Client: I'm told the target has an arginine that every binder here must reckon with. What am I looking at?

Consultant: The target is an HTH arsR-type domain-containing protein from the DPANN group, and that arginine sits in a helix, offering a positive charge beside greasy neighbours. Every structure and every ranking we discuss is inferred by computation; nothing has been measured, so real binding remains unknown.

Client: Here are the two chains, starting with the target.
Target sequence: MLAYLEGLVDRKTLAIITALHSKPDQLFHLNSLAQEAKVPVTSTARIIKKLVAKSFAEEIKVGKLSLYKLADNNKNKEIGKLI
Starting binder: SEAEDELFWLVARVALRFYKFARKNGFSEDQEDEILRLIRRYSARFLRRLAASGEGLSREVLMRGFERVLRRVRREMRRKFGAAAAEEEEEEED

Co-folded model of the target and the binder:
Amino acid sequence: MLAYLEGLVDRKTLAIITALHSKPDQLFHLNSLAQEAKVPVTSTARIIKKLVAKSFAEEIKVGKLSLYKLADNNKNKEIGKLI
Amino acid sequence: SEAEDELFWLVARVALRFYKFARKNGFSEDQEDEILRLIRRYSARFLRRLAASGEGLSREVLMRGFERVLRRVRREMRRKFGAAAAEEEEEEED
Repeated sequence: MLAYLEGLVDRKTLAIITALHSKPDQLFHLNSLAQEAKVPVTSTARIIKKLVAKSFAEEIKVGKLSLYKLADNNKNKEIGKLI
Repeated sequence: SEAEDELFWLVARVALRFYKFARKNGFSEDQEDEILRLIRRYSARFLRRLAASGEGLSREVLMRGFERVLRRVRREMRRKFGAAAAEEEEEEED
């Protein structure tokens, strides 16, 4: 039930959200996102999947390659004003 | 569910504001962890009380509840980290 709080209120997760907002138009592959957020790649993979599921991020597949960007929605625009 | 989605976005907004504040003011990782722990503690308390109350889950209900969470977290932060606070000391009461 409260696992969402523990998963979201977490330094690694907040760092990845912050990285996405720092370059809102950039497409990241997993390794470049991990590097931008300074979070290990395995943690980044787990977290970005969750953020895509919650519409924080968008996954764009080009063949076998997955790319990620900040999702274009009003909720993220509001958050962007606070950061 | 729709209510869970609203909760997720609201919690994200709250947590990111404190995260940005902590990083701008040079908080250590231990201090950041303490702030995040406080946010989790008071948010969980609010959500448990809300679930027990039978009150409807709406954006307005969640906003009011997290305003109270924010106040409690700020109060604890002031006691632990804000030596320069100009406000009078107060004890937390329930």

Consultant: The arginine is the target's R11. In the starting model, binder residues E32 and D33 on helix 2 form salt bridges with it, while E29 reaches it through a backbone hydrogen bond. Binder helix 1 covers a greasy strip including the target's L8, L14, F56 and I79, with target lysines K54 and K75 at its edge. This starting binder is our first reference.

Client: The first trial makes two swaps, W9→A on helix 1 and E32→W on helix 2. How does it do?

Consultant: It is far inferior by the score, so the reference stays. W9 had packed against the target's S55, F56, K75, N76 and I79, and E32 had paired with R11. The new model has no pose to trust. Probably losing a large aromatic and an acid together costs too much, though the two can't be separated.

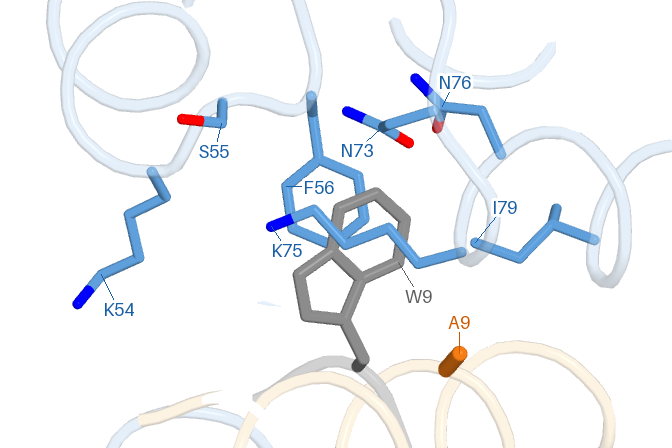
Close-up of W9→A near the target's F56, K75 and I79, with the old side chain gray, the new one orange and the target's residues blue. Throughout, dashed lines are the polar contacts of just the one model drawn; the text counts only contacts that most of the models share.

Client: Next, W9→F with V11→A, both on helix 1?

Consultant: Inferior by the score; the reference holds. W9 touched the patch just described, and V11 packed on the target's L5 and L8. Both swaps trim greasy bulk, but the new pose is too uncertain to show which contacts changed, so the cause stays open.

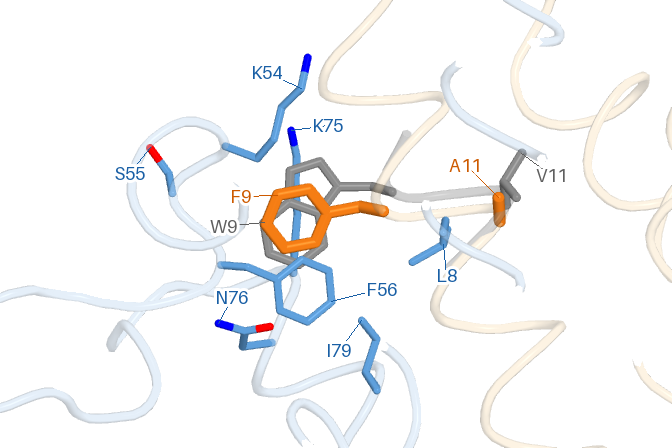
Close-up of W9→F and V11→A near the target's L8, F56, K75 and I79.

Client: And a trial with R13→K and K20→R on helix 1, plus R40→N on helix 2?

Consultant: By the score this is far inferior, and the reference is unchanged. R13 had bridged to the target's E78 and packed on L82; K20 had lain on L82 and I83 and hydrogen-bonded to L82's backbone; R40 had packed on L5, E6 and V9 and bonded to V9's backbone. The first two swaps keep their positive charge and the third loses it, but without a dependable pose the contacts don't explain the drop.

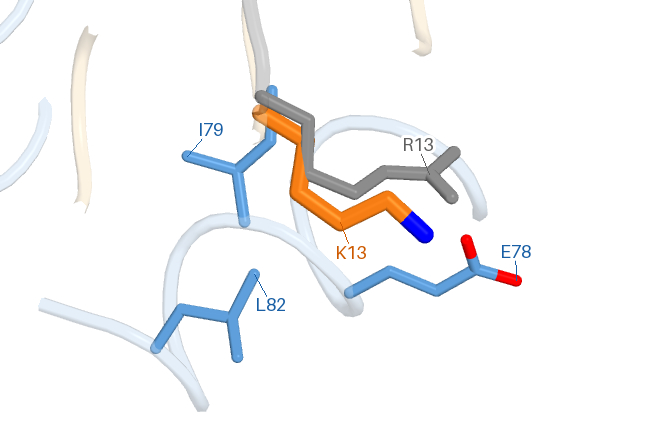
Close-up of R13→K near the target's E78, I79 and L82.

Client: What about L36→E and A44→R, both on helix 2?

Consultant: Far inferior by the score, so neither is kept. L36 had nestled against the target's V9, D10, R11 and L14, while A44 only grazed L2 and L5. No reliable pose follows. An acid at 36 probably suits greasy V9 and L14, or acidic D10, poorly, but A44→R may share the blame.

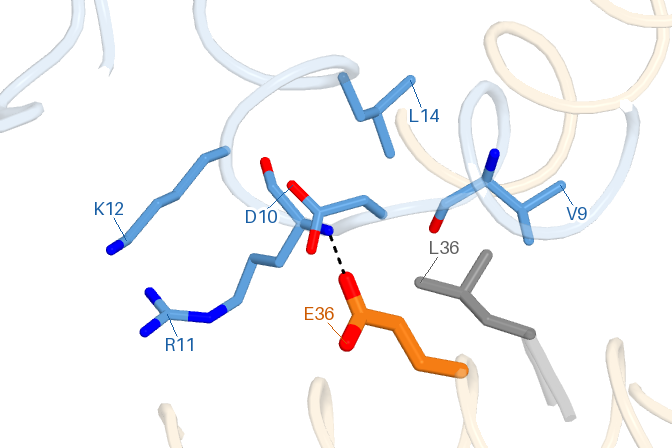
Close-up of L36→E near the target's V9, D10, R11 and L14.

Client: Now three swaps on helix 1: L7→V, W9→F and A12→I.

Consultant: This one is superior by the score and becomes the reference, all three swaps included. F9 still packs on the target's F56, K75 and I79, adds E78, and gives up S55 and N76. I12 moves from L8 and F56 to I17; residue 7 has no steady contact before or after. The larger greasy side chain at 12 may suit this patch, but the gain belongs to the trio.

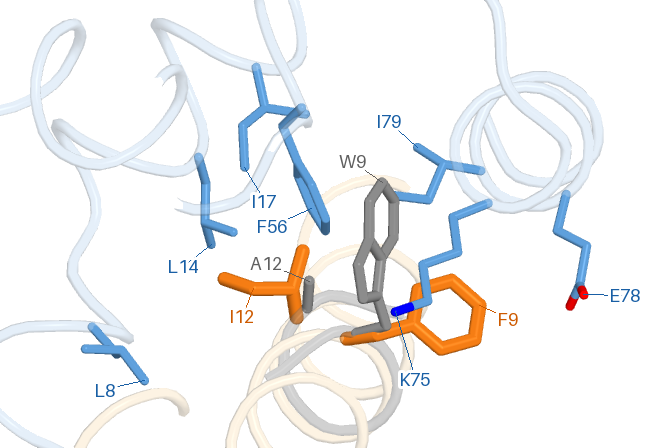
Close-up of W9→F and A12→I near the target's L14, I17, F56 and I79.

Client: Onto that reference go R40→N and S43→T on helix 2, and R59→E on helix 3. The result?

Consultant: Inferior by the score, and the reference stands. N40 keeps the hydrogen bond to the target's V9 backbone but trades packing on L5, E6 and V9 for G7. T43 loses S43's contact with L5. R59 had a salt bridge with the target's E78; E59 has none, presumably because two acids repel. That is a likely cost, not an isolated one.

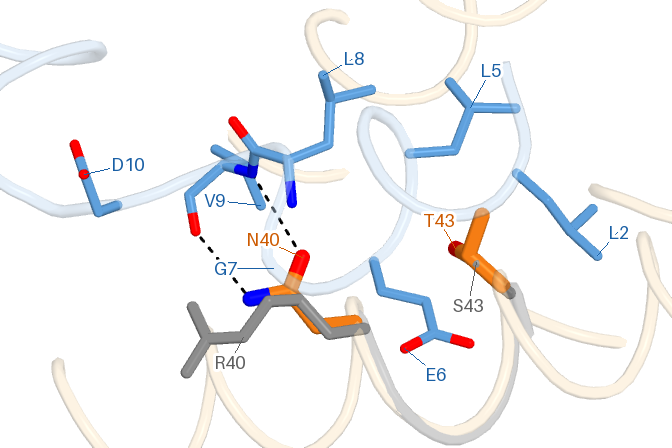
Close-up of R40→N and S43→T near the target's L5, G7, L8 and V9.

Client: Then A44→N and L47→K, also on helix 2?

Consultant: The trial lands far inferior by the score. Before it, A44 lightly brushed the target's M1, L2 and L5, and L47 packed on M1. Afterwards the pose can't be relied on. Polar and charged side chains probably fit this greasy corner badly, though which swap matters more is unknown. We keep the reference.

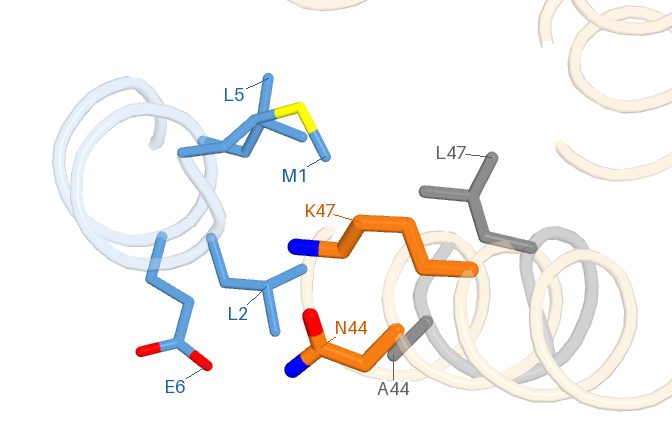
Close-up of A44→N and L47→K near the target's M1, L2 and L5.

Client: Suppose helix 2 takes greasy swaps instead: R40→M and R41→L.

Consultant: That is inferior by the score, and the reference remains. M40 still packs on the target's L5 but loses E6, V9 and the hydrogen bond to V9's backbone. Position 41 makes no steady contact either way. Methionine's side chain can't make that hydrogen bond, which may be part of the cost.

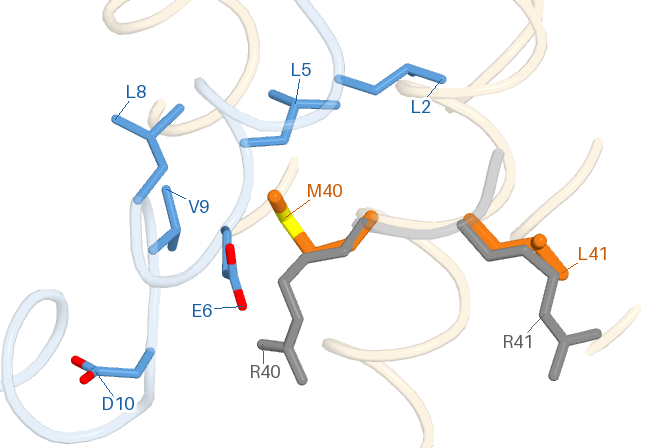
Close-up of R40→M and R41→L near the target's L5, E6 and V9.

Client: Next come D5→E and V11→A on helix 1, with R40→N on helix 2.

Consultant: Superior by the score, so all three enter the reference. E5 packs on the target's K54, where D5 had a salt bridge. A11 shifts from L5 and V9 to L8. N40 packs on G7 and hydrogen-bonds to the backbones of L8 and V9, while I12 gains V9, L14 and I79. Less bulk at 11 may let its neighbour settle closer, though no single swap can claim the gain.

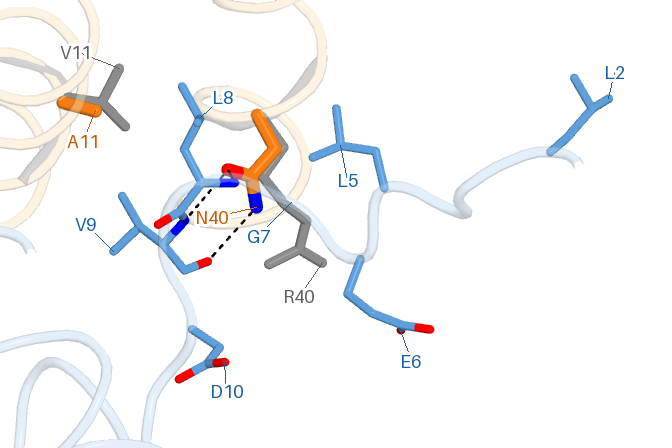
Close-up of R40→N and V11→A near the target's L5, G7, L8 and V9.

Client: How about E5→D with V7→W, near the start of helix 1?

Consultant: Far inferior by the score; the reference keeps E5 and V7. D5 regains a salt bridge with the target's K54, yet W7 packs on L5 where V7 had packed on L8, and A11 loses L8. The much bulkier tryptophan is the likelier problem, but that is an inference from a pair.

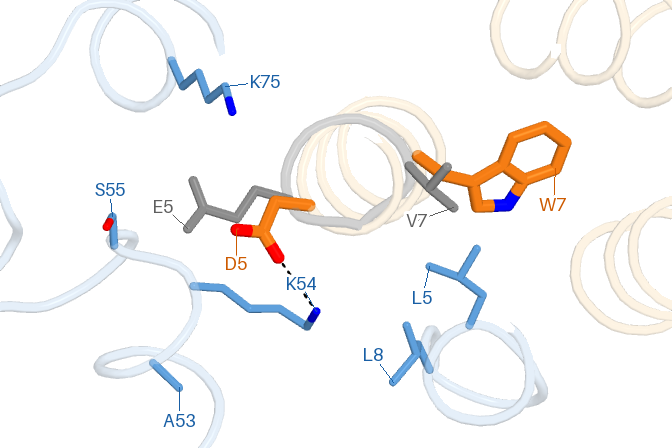
Close-up of E5→D and V7→W near the target's L5, L8 and K54.

Client: R13→K and K20→R return as a pair, without any change at 40.

Consultant: The pair is level with the reference by the score, so it isn't carried forward. K13 retains both the salt bridge with the target's E78 and the packing on L82. R20 adds a hydrogen bond to K81's backbone, and L16 loses I79. Both swaps preserve positive charge, which probably explains the small effect.

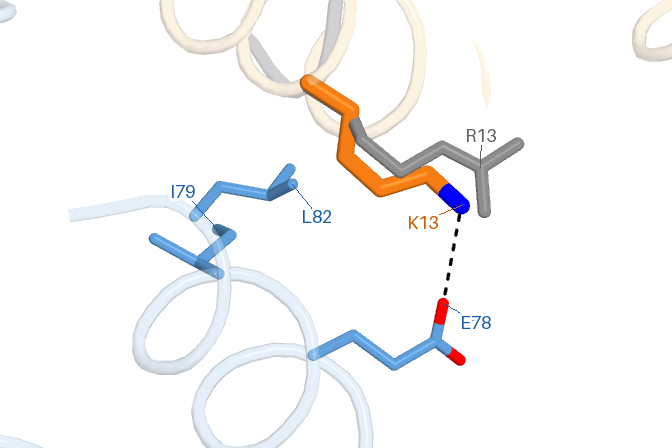
Close-up of R13→K near the target's E78, I79 and L82.

Client: And R13→K combined with S43→N on helix 2?

Consultant: It scores as inferior, leaving the reference alone. K13 again keeps E78 and L82, while N43 loses S43's faint touch on the target's L8. Elsewhere, E6 drops its salt bridge with K75 and E5 its packing on K54. Those lost contacts with lysines may matter, but the contacts don't show why these swaps would cause them.

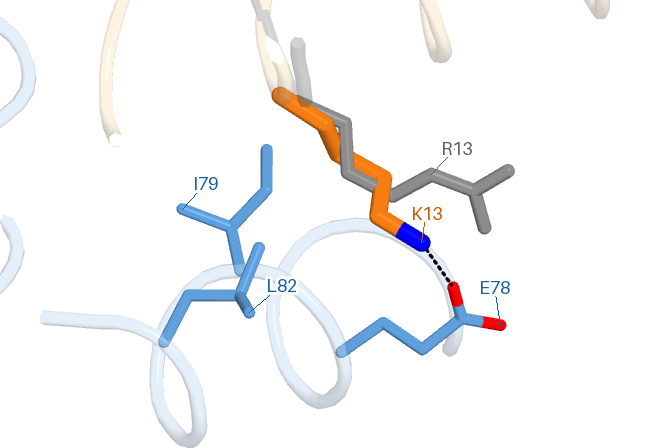
Close-up of R13→K near the target's E78, I79 and L82, here in the trial with S43→N.

Client: What do F9→M and L16→W on helix 1 do alongside L36→Q on helix 2?

Consultant: Together they are far inferior by the score, and none is adopted. F9 had covered the target's F56, K75, E78 and I79; L16 had packed on L14, I79, L82 and I83; L36 had met D10, R11 and L14. The new pose is unreliable. Changing size or polarity at three packed positions probably disrupts the fit, with no way to rank them.

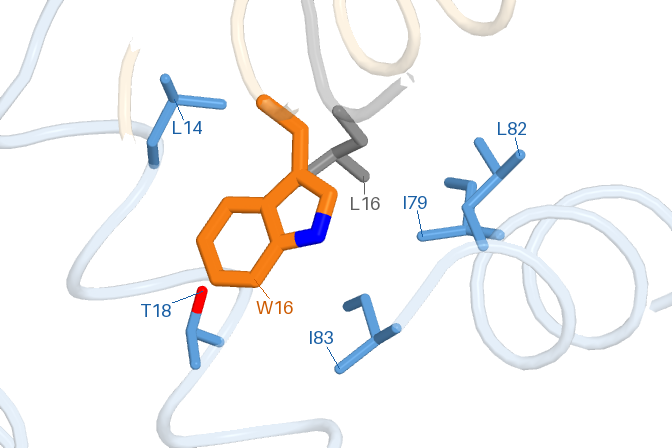
Close-up of L16→W near the target's L14, I79, L82 and I83.

Client: Now the acids: E6→K on helix 1, with E29→K and E32→A on helix 2.

Consultant: Far inferior by the score, so the acids stay in the reference. E6 had bridged to the target's K75 and E32 to R11, while E29 gave R11 a backbone hydrogen bond. No trustworthy pose replaces them. Removing negative charge opposite K75 and R11 is a plausible cause, shared among three swaps.

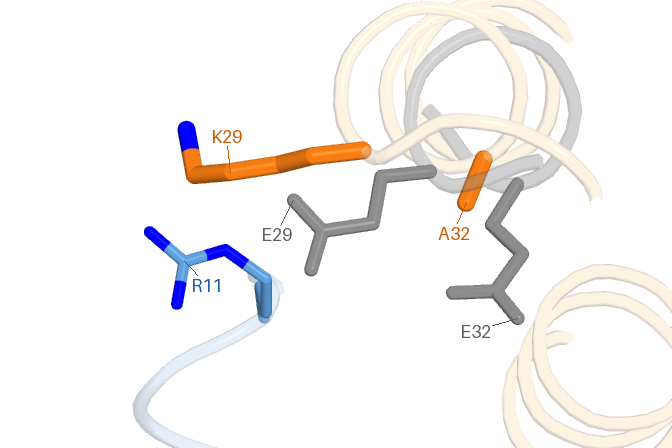
Close-up of E29→K and E32→A near the target's R11.

Client: Y19→F on helix 1, D33→Y on helix 2 and F66→Q on helix 3?

Consultant: This trial is far inferior by the score, and the reference is kept. F19 still packs on the target's L14. D33's salt bridge with R11 disappears, as Y33 makes no steady contact; Q66 loses F66's faint touch on L8. An uncharged tyrosine can't replace the acid's pairing, probably a substantial loss, though not an isolated one.

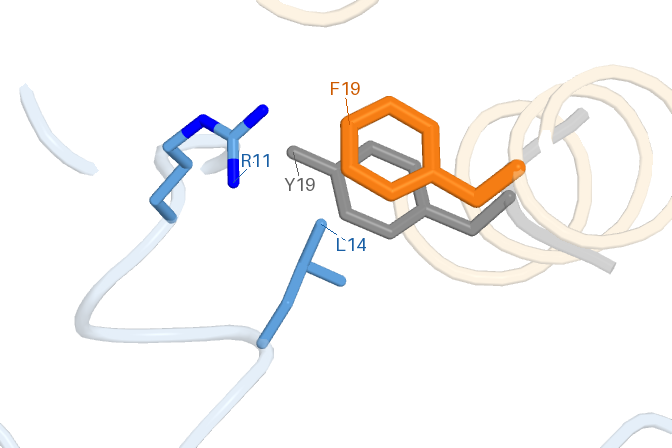
Close-up of Y19→F near the target's R11 and L14.

Client: Then A11→W and R17→F on helix 1, plus F66→I on helix 3.

Consultant: Again far inferior by the score, with the reference unchanged. A11 had packed on the target's L8 and R17 on L82, while F66 scarcely met L8. The pose is lost to doubt. Tryptophan is probably too large for the space alanine occupied, but the other swaps may contribute.

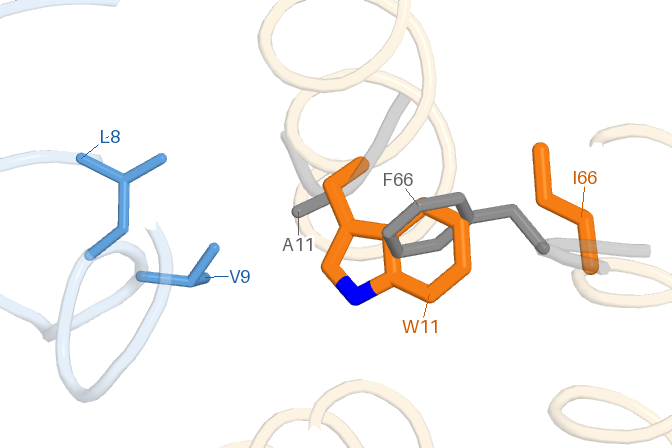
Close-up of A11→W and F66→I near the target's L8 and V9.

Client: K20→R comes back, this time with L57→M in a loop.

Consultant: Superior by the score; both swaps join the reference. R20 packs on the target's L82, where K20 had only skimmed K81 and L82. Residue 57 has no steady contact before or after. The firmer packing at 20 may help, but L57→M can't be excluded.

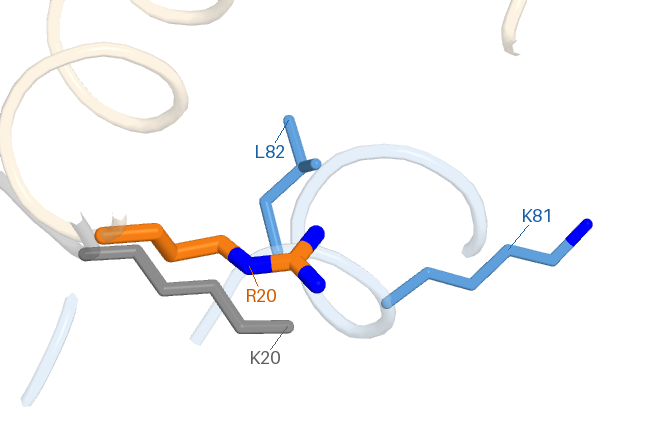
Close-up of K20→R near the target's K81 and L82.

Client: Would R13→K with Y19→L, both on helix 1, change the picture?

Consultant: The pair is superior by the score and becomes the reference. K13 holds the same salt bridge with the target's E78 and packing on L82. L19 merely grazes L14, which Y19 had packed against, and the binder's R23 now lies near R11, a like charge. These contacts don't explain the gain.

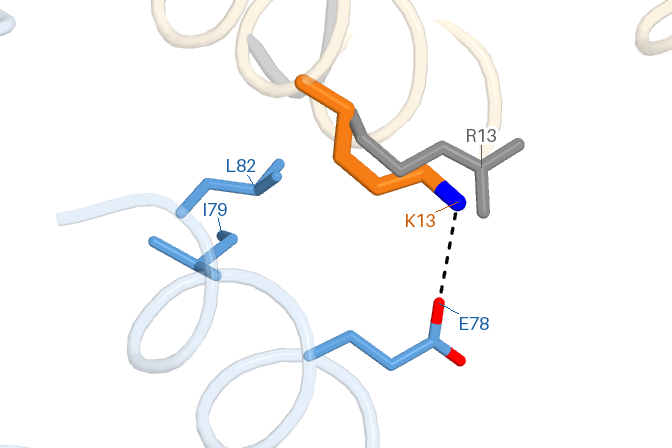
Close-up of R13→K near the target's E78, I79 and L82, here in the trial with Y19→L.

Client: And F8→M on helix 1 with E91→A on helix 4?

Consultant: No real difference by the score, so the reference keeps F8 and E91. M8 retains the target's K50, K54 and F56 but gives up T13 and L51. Position 91 has no steady contact in either version. Methionine is also large and greasy, which may be why it is tolerated.

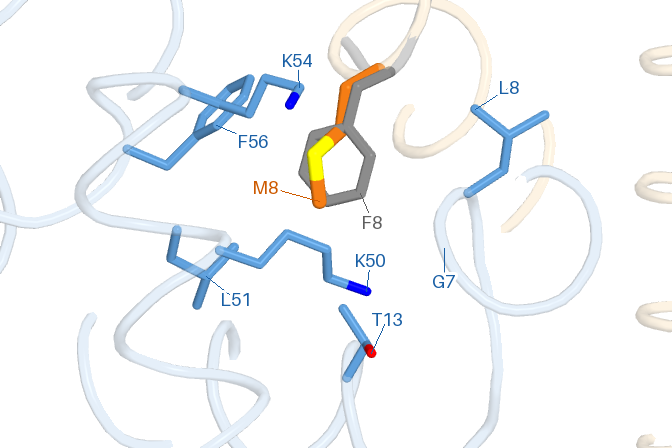
Close-up of F8→M near the target's K50, K54 and F56.

Client: So which design finishes on top?

Consultant: The one from the trial of R13→K with Y19→L. It is far superior to the starting binder by the score, and its predicted interface is confident.
Final binder: SEAEEEVFFLAIKVALRFLRFARKNGFSEDQEDEILRLINRYSARFLRRLAASGEGMSREVLMRGFERVLRRVRREMRRKFGAAAAEEEEEEED

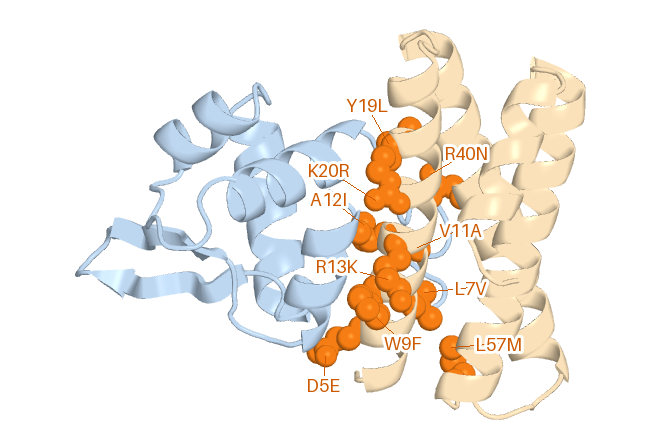
The whole final complex, with the target pale blue, the binder pale orange and the side chains that differ from the start as orange spheres.

Client: What, then, does this target want from a binder?

Consultant: The predictions favor acids around the target's R11: E32 and D33 pair with it, and E29 adds its backbone bond. E6 does similar work at K75. Every trial removing one of these acids falls far behind, always in company with other swaps.

Along helix 1, they favor a greasy face: F8, F9, I12 and L16, with small A11 between them. Methionine does about as well at 8, while tryptophan at 7, 11 or 16 appears only in trials that fare far worse. Position 13 needs a positive charge for E78, and lysine serves as well as arginine; at 20, arginine is a reasonable choice over L82.

On helix 2, keep L36 greasy, since both polar replacements sit in failing trials, and be wary of polar or charged swaps at 44 and 47. N40 can bond to the backbones of L8 and V9, but its record is mixed: one winning combination and two losing ones. Treat all of this as guidance from models, strongest where several trials agree and weakest where swaps came bundled.